Student: The target is the bacterial small ribosomal subunit protein bS16, with this sequence: MIAIRLSRFGRKNAPFYRIIAVDSTKRQGGTFLEILGTWNPIKKELKIKNEELKIWVGKGAQISAAVKKLLKK

The binder is a nanobody that starts as: ELQLVESGGGLVQAGGSLTVSCAASGRTDSIYAMGWSRQAPGKERELVAGINRYGSARYADTVKGRFTISRDNAKNTLYLQMNSLKPEDTAMYYCAALTRLSPDVDEEYWGQGTQVTVSG

The two are predicted to dock like this:
């Protein structure tokens, strides 16, 4: 199963996030596939590679709840 | 806390080979995936190769057949063997690891990078 997930990067007091594609077919097994974008919660700035995201979703990738919330804003 | 330290970068002539290494320390049992990315001046960071805890690897099309990712679980060390190097491979190479922060969110760990420069 390929998932589109949020990953935290940056410091505790200045969090920064990436939107990533991960092949997560097992609970402890996964492969980091692609960086699809960034979310800066301080600046409220969302950057997404929309064409790449569409390609992954077309292949059956599941968008996580955390990423769905960002997209729905 | 998980820490990643890259080493092994340097200057190499086109057509040459180089191996870069990444030593992981700290919460290494929590890592579910590792990989290498690179960033050339003026370009976005791109994933080069990834490997899971079971040794399954994936490669960017631009490096398939030339680069090999591997890991030594006993030493908590990730390797990238780079063969047939081209000037286009010149970049800062970063080691990455992913852990689960929560059911919905991962945590990324990155090293400081090691420079690889390929002269033509």
């Amino acid at each position: 199963m390929i998932a589109i997930r949020l990953s935290r990067f940056g410091r505790k007091n200045a969090p920064f996030y990436r939107i990533i594609a991960v092949d997560s077919t097992k609970r402890q097994g996964g492969t980091f596939l692609e960086i699809l974008g960034t979310w800066n919660p301080i600046k409220k700035e969302l950057k997404i590679k929309n064409e790449e995201l569409k390609i992954w979703v077309g292949k059956g990738a599941q968008i996580s709840a955390a990423v769905k919330k960002l997209l729905k804003k | 806390e998980l820490q990643l330290v890259e080493s092994g970068g340097g200057l190499v002539q086109a057509g040459g080979s180089l191996t870069v290494s990444c030593a992981a320390s700290g919460r290494t049992d929590s890592i579910y995936a590792m990989g290498w990315s690179r960033q050339a001046p003026g370009k976005e960071r791109e994933l080069v190769a990834g490997i899971n805890r079971y040794g399954s690897a994936r490669y960017a099309d631009t490096v398939k057949g030339r680069f090999t990712i591997s890991r030594d679980n006993a030493k908590n060390t990730l390797y990238l063997q780079m063969n047939s190097l081209k000037p286009e491979d010149t970049a800062m190479y970063y080691c990455a690891a992913l852990t689960r922060l929560s059911p919905d969110v991962d945590e990324e760990y990155w090293g400081q990078g090691t420079q690889v420069t390929v002269s033509g």

Where do they meet?

Tutor: Every structure and binding outcome here is predicted, and nothing is measured. Numbering runs sequentially along each chain, without an antibody scheme. The site is mostly strands. The binder's CDR3 loop lies along the target's Arg5 to Phe9, a positively charged stretch with Arg18 nearby. CDR1, CDR2 and part of the framework cover the target's Gly30 to Leu33. Each step alters the template, meaning the best design so far.

Student: What happens with Tyr32→Asp in CDR1 and Leu98→Asn in CDR3?

Tutor: Together they are predicted to be damaging. In the template, Tyr32 rests against target Gly30, and Leu98 against target Ile20 and Phe32. The variant cannot be placed reliably. Polar replacements may sacrifice that packing, but neither can be blamed individually.

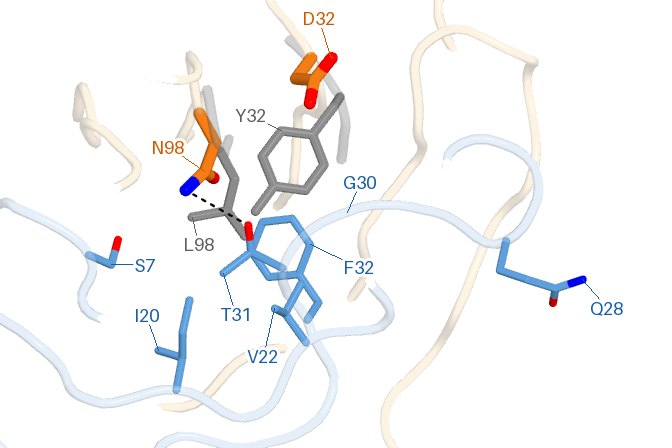
Tyr32→Asp and Leu98→Asn, with old side chains gray, new ones orange, and target residues, including Ile20, Gly30 and Phe32, blue. Each close-up shows one of several predicted models, with close polar atoms joined by dashes; the text follows the consensus of the predictions, so the two can differ.

Student: And Arg58→Tyr in CDR2?

Tutor: It is predicted to be tolerated, without displacing the template. Arginine forms a salt bridge with target Asp23 and lies against Thr31 and Leu33. Tyrosine keeps only the Leu33 contact, suggesting that the bridge is dispensable here.

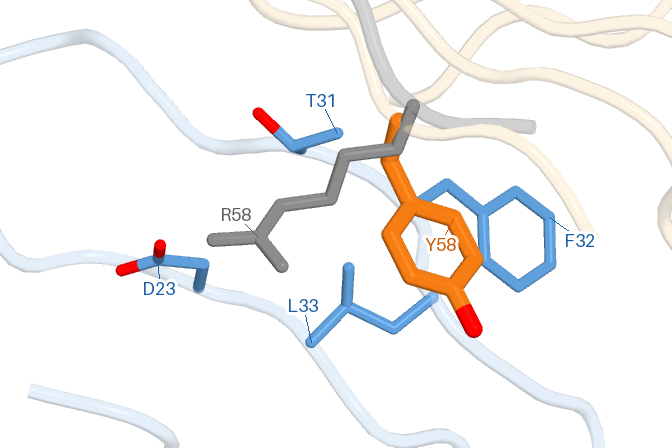
Arg58→Tyr beside target Asp23, Thr31 and Leu33.

Student: What about Pro103→Gln in CDR3?

Tutor: Predicted binding is about the same, so proline stays. Both residues hydrogen-bond to target Arg5 through their backbone, an interaction that need not depend on the side chain.

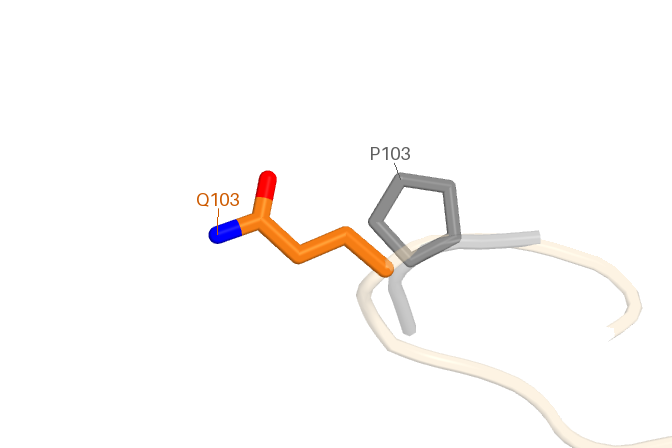
Pro103→Gln, with no target residue near enough to draw.

Student: How does Asn52→Leu in CDR2 fare?

Tutor: It is expected to hurt. Asparagine sits against target Gly30, while the leucine variant has no dependable placement. A bulkier, nonpolar side chain may fit poorly beside that target loop.

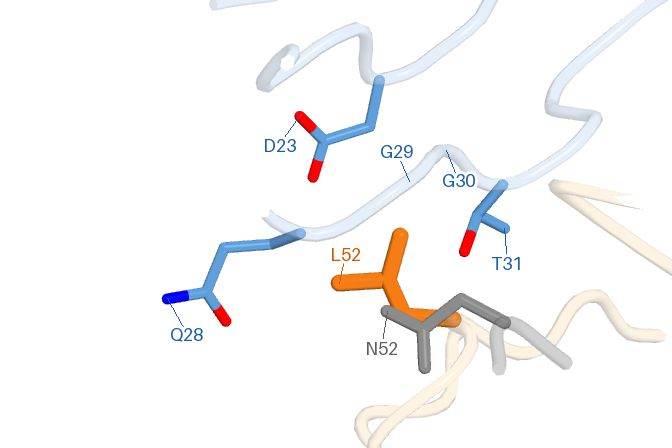
Asn52→Leu near target Gly29, Gly30 and Thr31.

Student: What does Ser102→Met in CDR3 do?

Tutor: The modelled interface is no better or worse, and serine remains. Either residue only grazes target Arg5, so the longer side chain apparently finds nothing useful to hold.

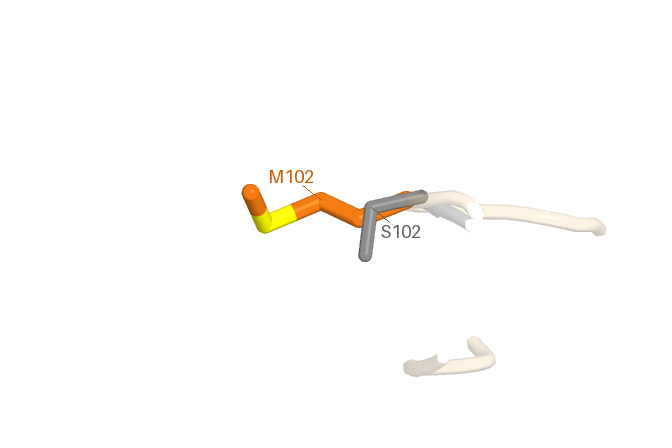
Ser102→Met, with no target residue close enough to show.

Student: And Leu98→Phe?

Tutor: This is predicted to be tolerated, though the template keeps leucine. The ring meets the same target residues, Ile20 and Phe32. That hydrophobic patch seems to accept either shape without rewarding extra bulk.

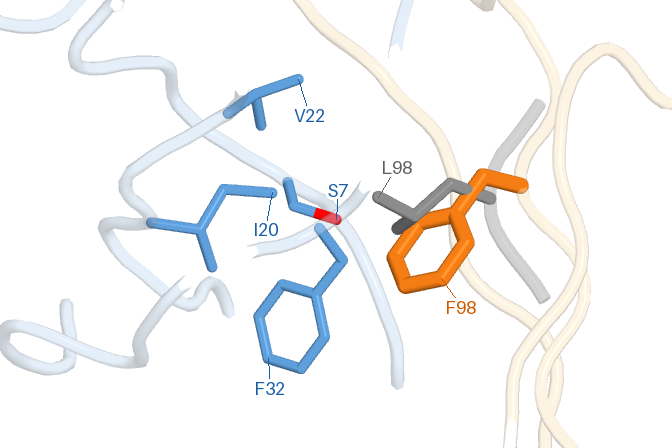
Leu98→Phe beside target Ile20 and Phe32.

Student: What comes of Ala33→Ser in CDR1 with Glu107→Gln in CDR3?

Tutor: The modelled interface improves, and both changes enter the template. Alanine hardly reaches the target, whereas serine, with its added hydroxyl, hydrogen-bonds to the backbone of target Gly30 and Phe32. At binder position 107, a salt bridge with target Arg8 gives way to packing and hydrogen bonds with its side chain and backbone. Either change, or both, could account for the gain.

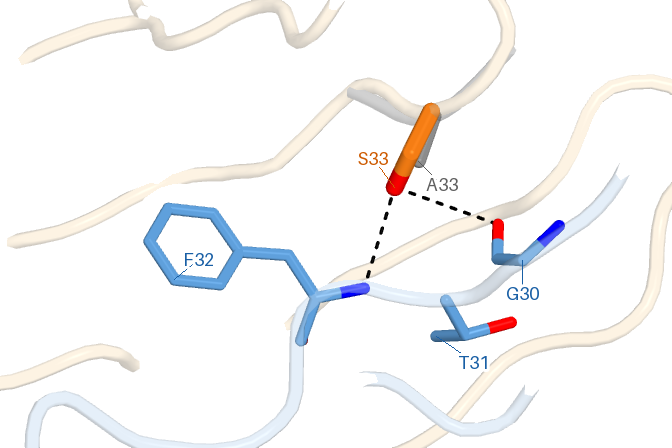
Ala33→Ser beside target Gly30, Thr31 and Phe32.

Student: How about Glu108→Asp in CDR3?

Tutor: The variant is predicted to bind more tightly and becomes the template. Aspartate keeps the salt bridge with target Arg18, the hydrogen bond to Ser7 and the backbone pairing with Arg8, and adds a backbone hydrogen bond to Ser7. Elsewhere, binder Arg45 and Trp110 gain contact with target Ile35, while binder Val105 and Gln107 lose some contacts. The shorter acid may let the surfaces settle together better.

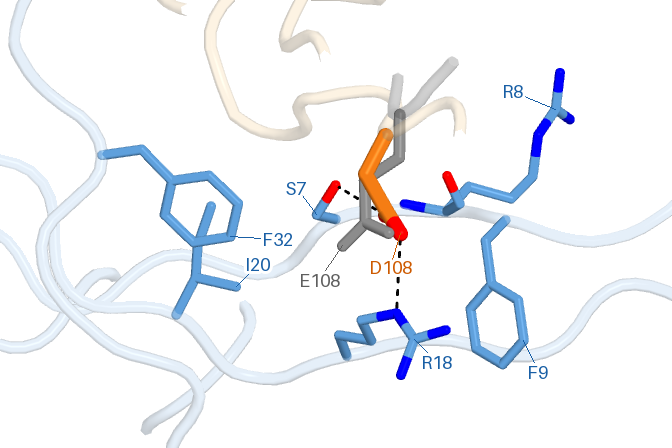
Glu108→Asp among target Ser7, Arg8, Phe9 and Arg18.

Student: What follows from Ser56→Arg in CDR2 with Asp106→Tyr in CDR3?

Tutor: The pair is predicted to be very damaging. Ser56 merely brushes target Thr31, but Asp106 has a salt bridge with target Arg5 and backbone hydrogen bonds with Leu6 and Arg8. No reliable arrangement emerges for the variant. Losing the acid is a plausible cause, although this step cannot separate the changes.

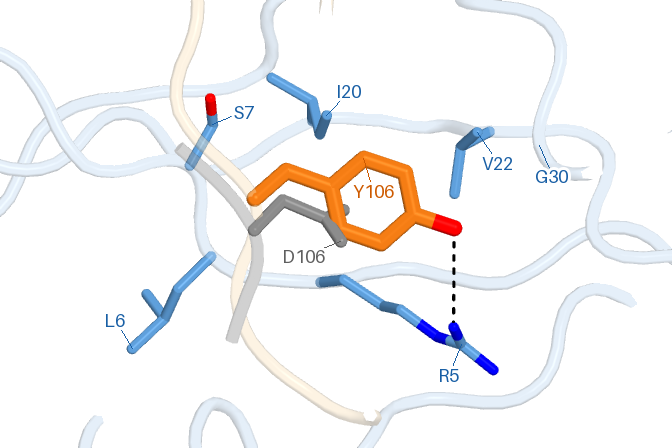
Asp106→Tyr near target Arg5, Leu6 and Ser7.

Student: And Gly50→Tyr in CDR2?

Tutor: The modelled interface deteriorates sharply. Glycine lies just within reach of target Thr31 and Phe32. Tyrosine presses against Phe32, but binder Asn52 loses its contact with target Thr31, and binder Arg58 its bridge to target Asp23. A ring where there was no side chain may push its neighbours out of position.

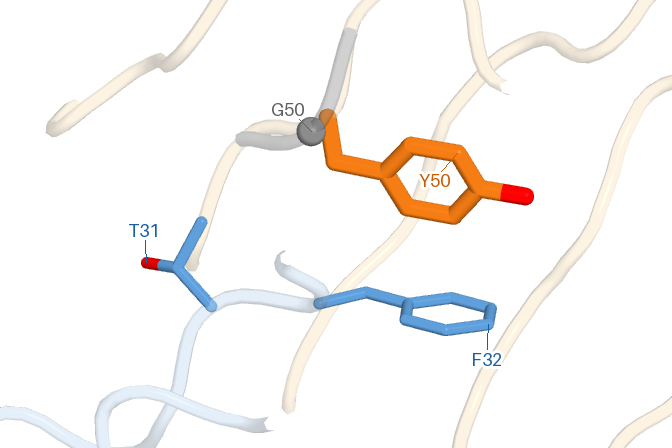
Gly50→Tyr beside target Thr31 and Phe32.

Student: What does Asn52→Leu do on the current template?

Tutor: Here it is expected to hurt badly. Asparagine now lies against target Thr31, and leucine again leaves the complex without a trustworthy placement. Both results suggest a preference for the small polar residue, though no new contacts are available to show why.

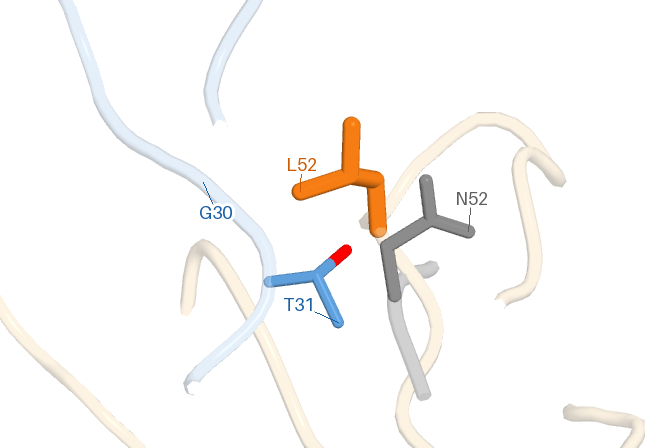
Asn52→Leu beside target Gly30 and Thr31.

Student: What about Asp106→Met by itself?

Tutor: That design is predicted to bind far more weakly. Methionine cannot reproduce aspartate's charge pairing with target Arg5, and the binder's position becomes uncertain. Replacing this residue alone is enough for a large predicted loss.

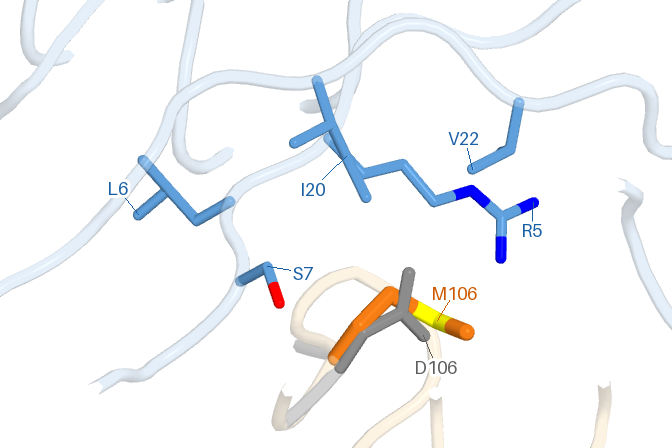
Asp106→Met near target Arg5, Ser7 and Ile20.

Student: How does Val105→Tyr in CDR3 turn out?

Tutor: It is predicted to be tolerated, leaving the template unchanged. Valine now only skims the target's Arg5 to Arg8, while tyrosine reaches Leu6, Tyr17 and Ala66. The contacts do not explain why this extra packing brings no gain.

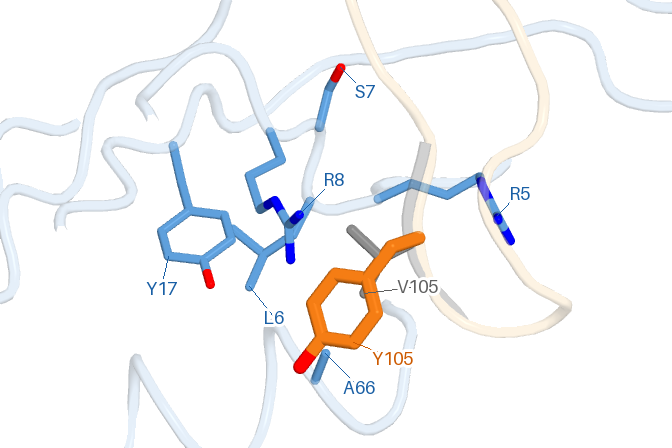
Val105→Tyr among target Leu6, Tyr17 and Ala66.

Student: And Asp106→Ser?

Tutor: The modelled interface deteriorates greatly. Serine preserves the backbone pairing with target Leu6 and Arg8 and the contact with Ser7. However, the bridge and packing with target Arg5 disappear, as does binder Pro103's hydrogen bond to it. Since even a small polar replacement does poorly, the negative charge probably matters.

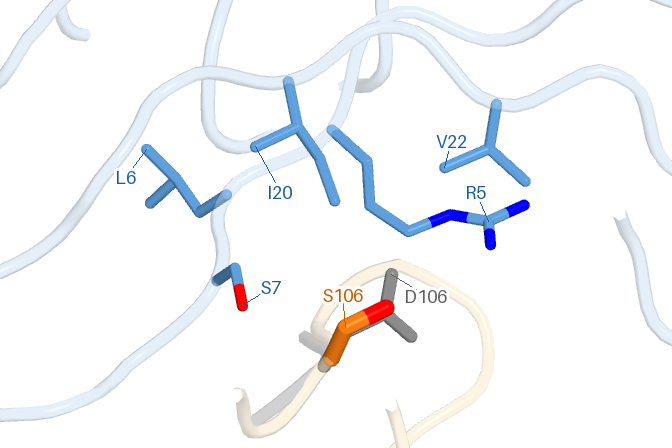
Asp106→Ser beside target Arg5, Leu6 and Ser7.

Student: What is the effect of Gln107→Arg?

Tutor: It is expected to make little difference, and glutamine stays. In this template, glutamine makes only glancing contact with target Ser7 and Arg8. Arginine hydrogen-bonds to the backbone of target Gly10 but brings positive charge near Arg8, so the effects may cancel.

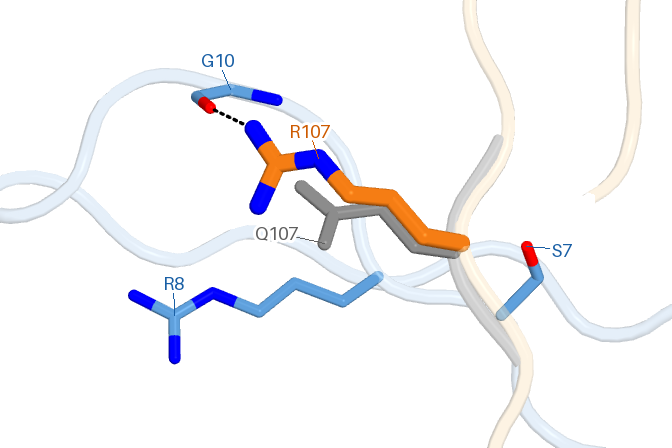
Gln107→Arg near target Ser7, Arg8 and Gly10.

Student: How about Asp106→Trp?

Tutor: It is predicted to be severely damaging. Aspartate's bridge to target Arg5 is impossible for this large neutral ring, and no convincing bound arrangement appears. That fits the apparent need for an acid here.

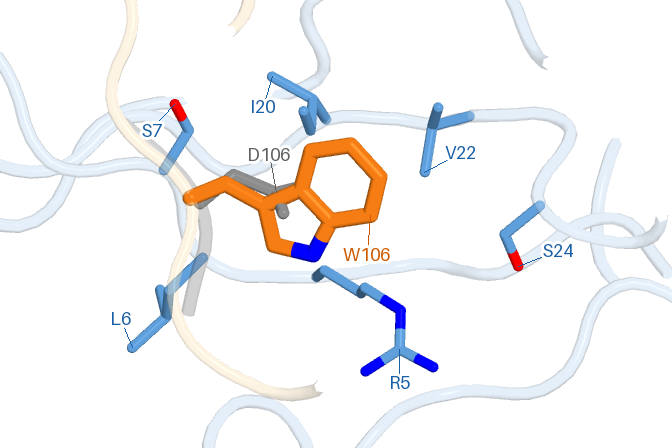
Asp106→Trp near target Arg5, Ile20 and Val22.

Student: What happens with Tyr32→Val?

Tutor: The variant is predicted to bind much more weakly. Tyrosine covers target Gly29 and Gly30, whereas valine scarcely reaches Gly30. Binder Ser33 also loses its contact with target Thr31 and its hydrogen bond to the Phe32 backbone. Glycines leave the backbone exposed, and a broad ring probably covers it better than a short, branched side chain.

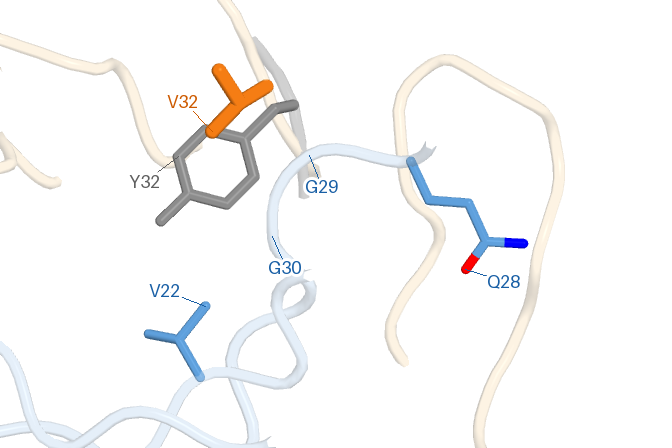
Tyr32→Val beside target Gln28, Gly29 and Gly30.

Student: And Val105→Leu?

Tutor: This is predicted to be advantageous and joins the template. Where valine made marginal contact, leucine nestles against target Leu6, Ser7 and Tyr17. Binder Gln107 gains a hydrogen bond to target Arg8, while binder Leu101 loses its packing there. Because tyrosine also added contacts at position 105 without benefit, shape seems to matter as well as reach.

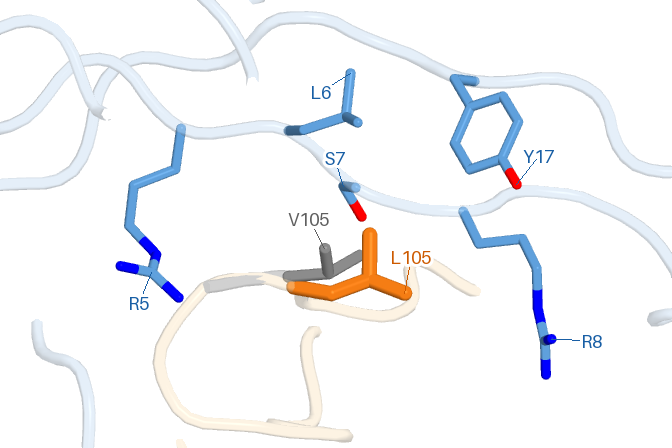
Val105→Leu among target Leu6, Ser7 and Tyr17.

Student: What about Arg100→Lys with Leu101→Ser, both in CDR3?

Tutor: Together they are expected to hurt, so neither is kept. Lysine, like arginine, leaves a positive charge near target Arg5, and serine gives up leucine's faint contact with target Arg8. Hydrogen bonds from binder Pro103 and Gln107 to those arginines also vanish. The loop may shift, but the cause cannot be assigned to either change alone.

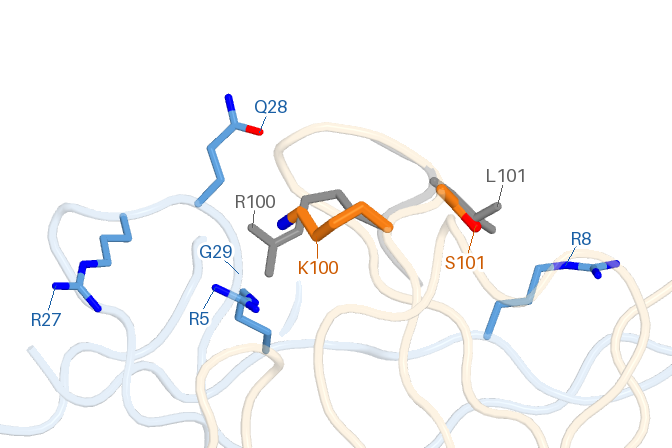
Arg100→Lys and Leu101→Ser near target Arg5, Arg8 and Arg27.

Student: Which design comes out best overall?

Tutor: The one carrying Ala33→Ser, Val105→Leu, Glu107→Gln and Glu108→Asp. It is predicted to bind far more tightly than the starting nanobody, with moderate confidence in the modelled interface. Its sequence is: ELQLVESGGGLVQAGGSLTVSCAASGRTDSIYSMGWSRQAPGKERELVAGINRYGSARYADTVKGRFTISRDNAKNTLYLQMNSLKPEDTAMYYCAALTRLSPDLDQDYWGQGTQVTVSG

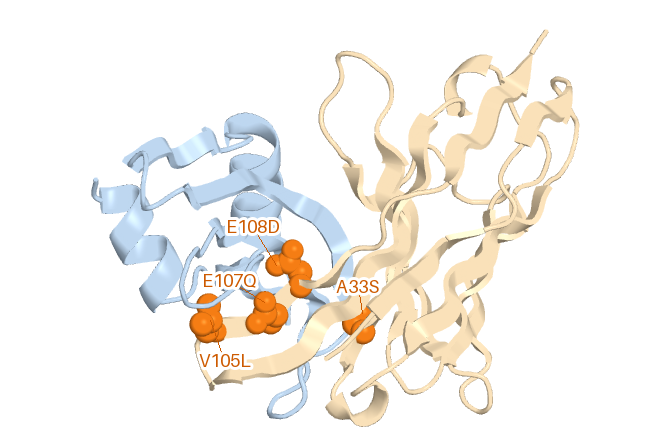
The final complex, with the target pale blue, the binder pale orange, and side chains that differ from the start as orange spheres.

Student: So what does this target want from a binder?

Tutor: The predictions favor a CDR3 that pairs its backbone with the target's Leu6 and Arg8 and offers acids to the nearby arginines. Binder Asp106 meets target Arg5, and binder Asp108, preferred over glutamate, meets target Arg18. They also favor leucine at binder position 105, against target Leu6 and Tyr17, and accept leucine or phenylalanine at 98, over target Ile20 and Phe32.

Along the target's Gly29 to Phe32, the favored binder has a broad ring at Tyr32, a polar Asn52 and a compact Gly50. The hydrogen-bonding Ser33 and Gln107 are supported only as a pair. Binder positions 58, 102 and 103 look more permissive, on limited evidence.

The predictions argue against removing the charge at 106, shrinking the ring at 32, crowding position 50 or putting leucine at 52. Added contacts appear useful only when they fit and leave the main interactions in place.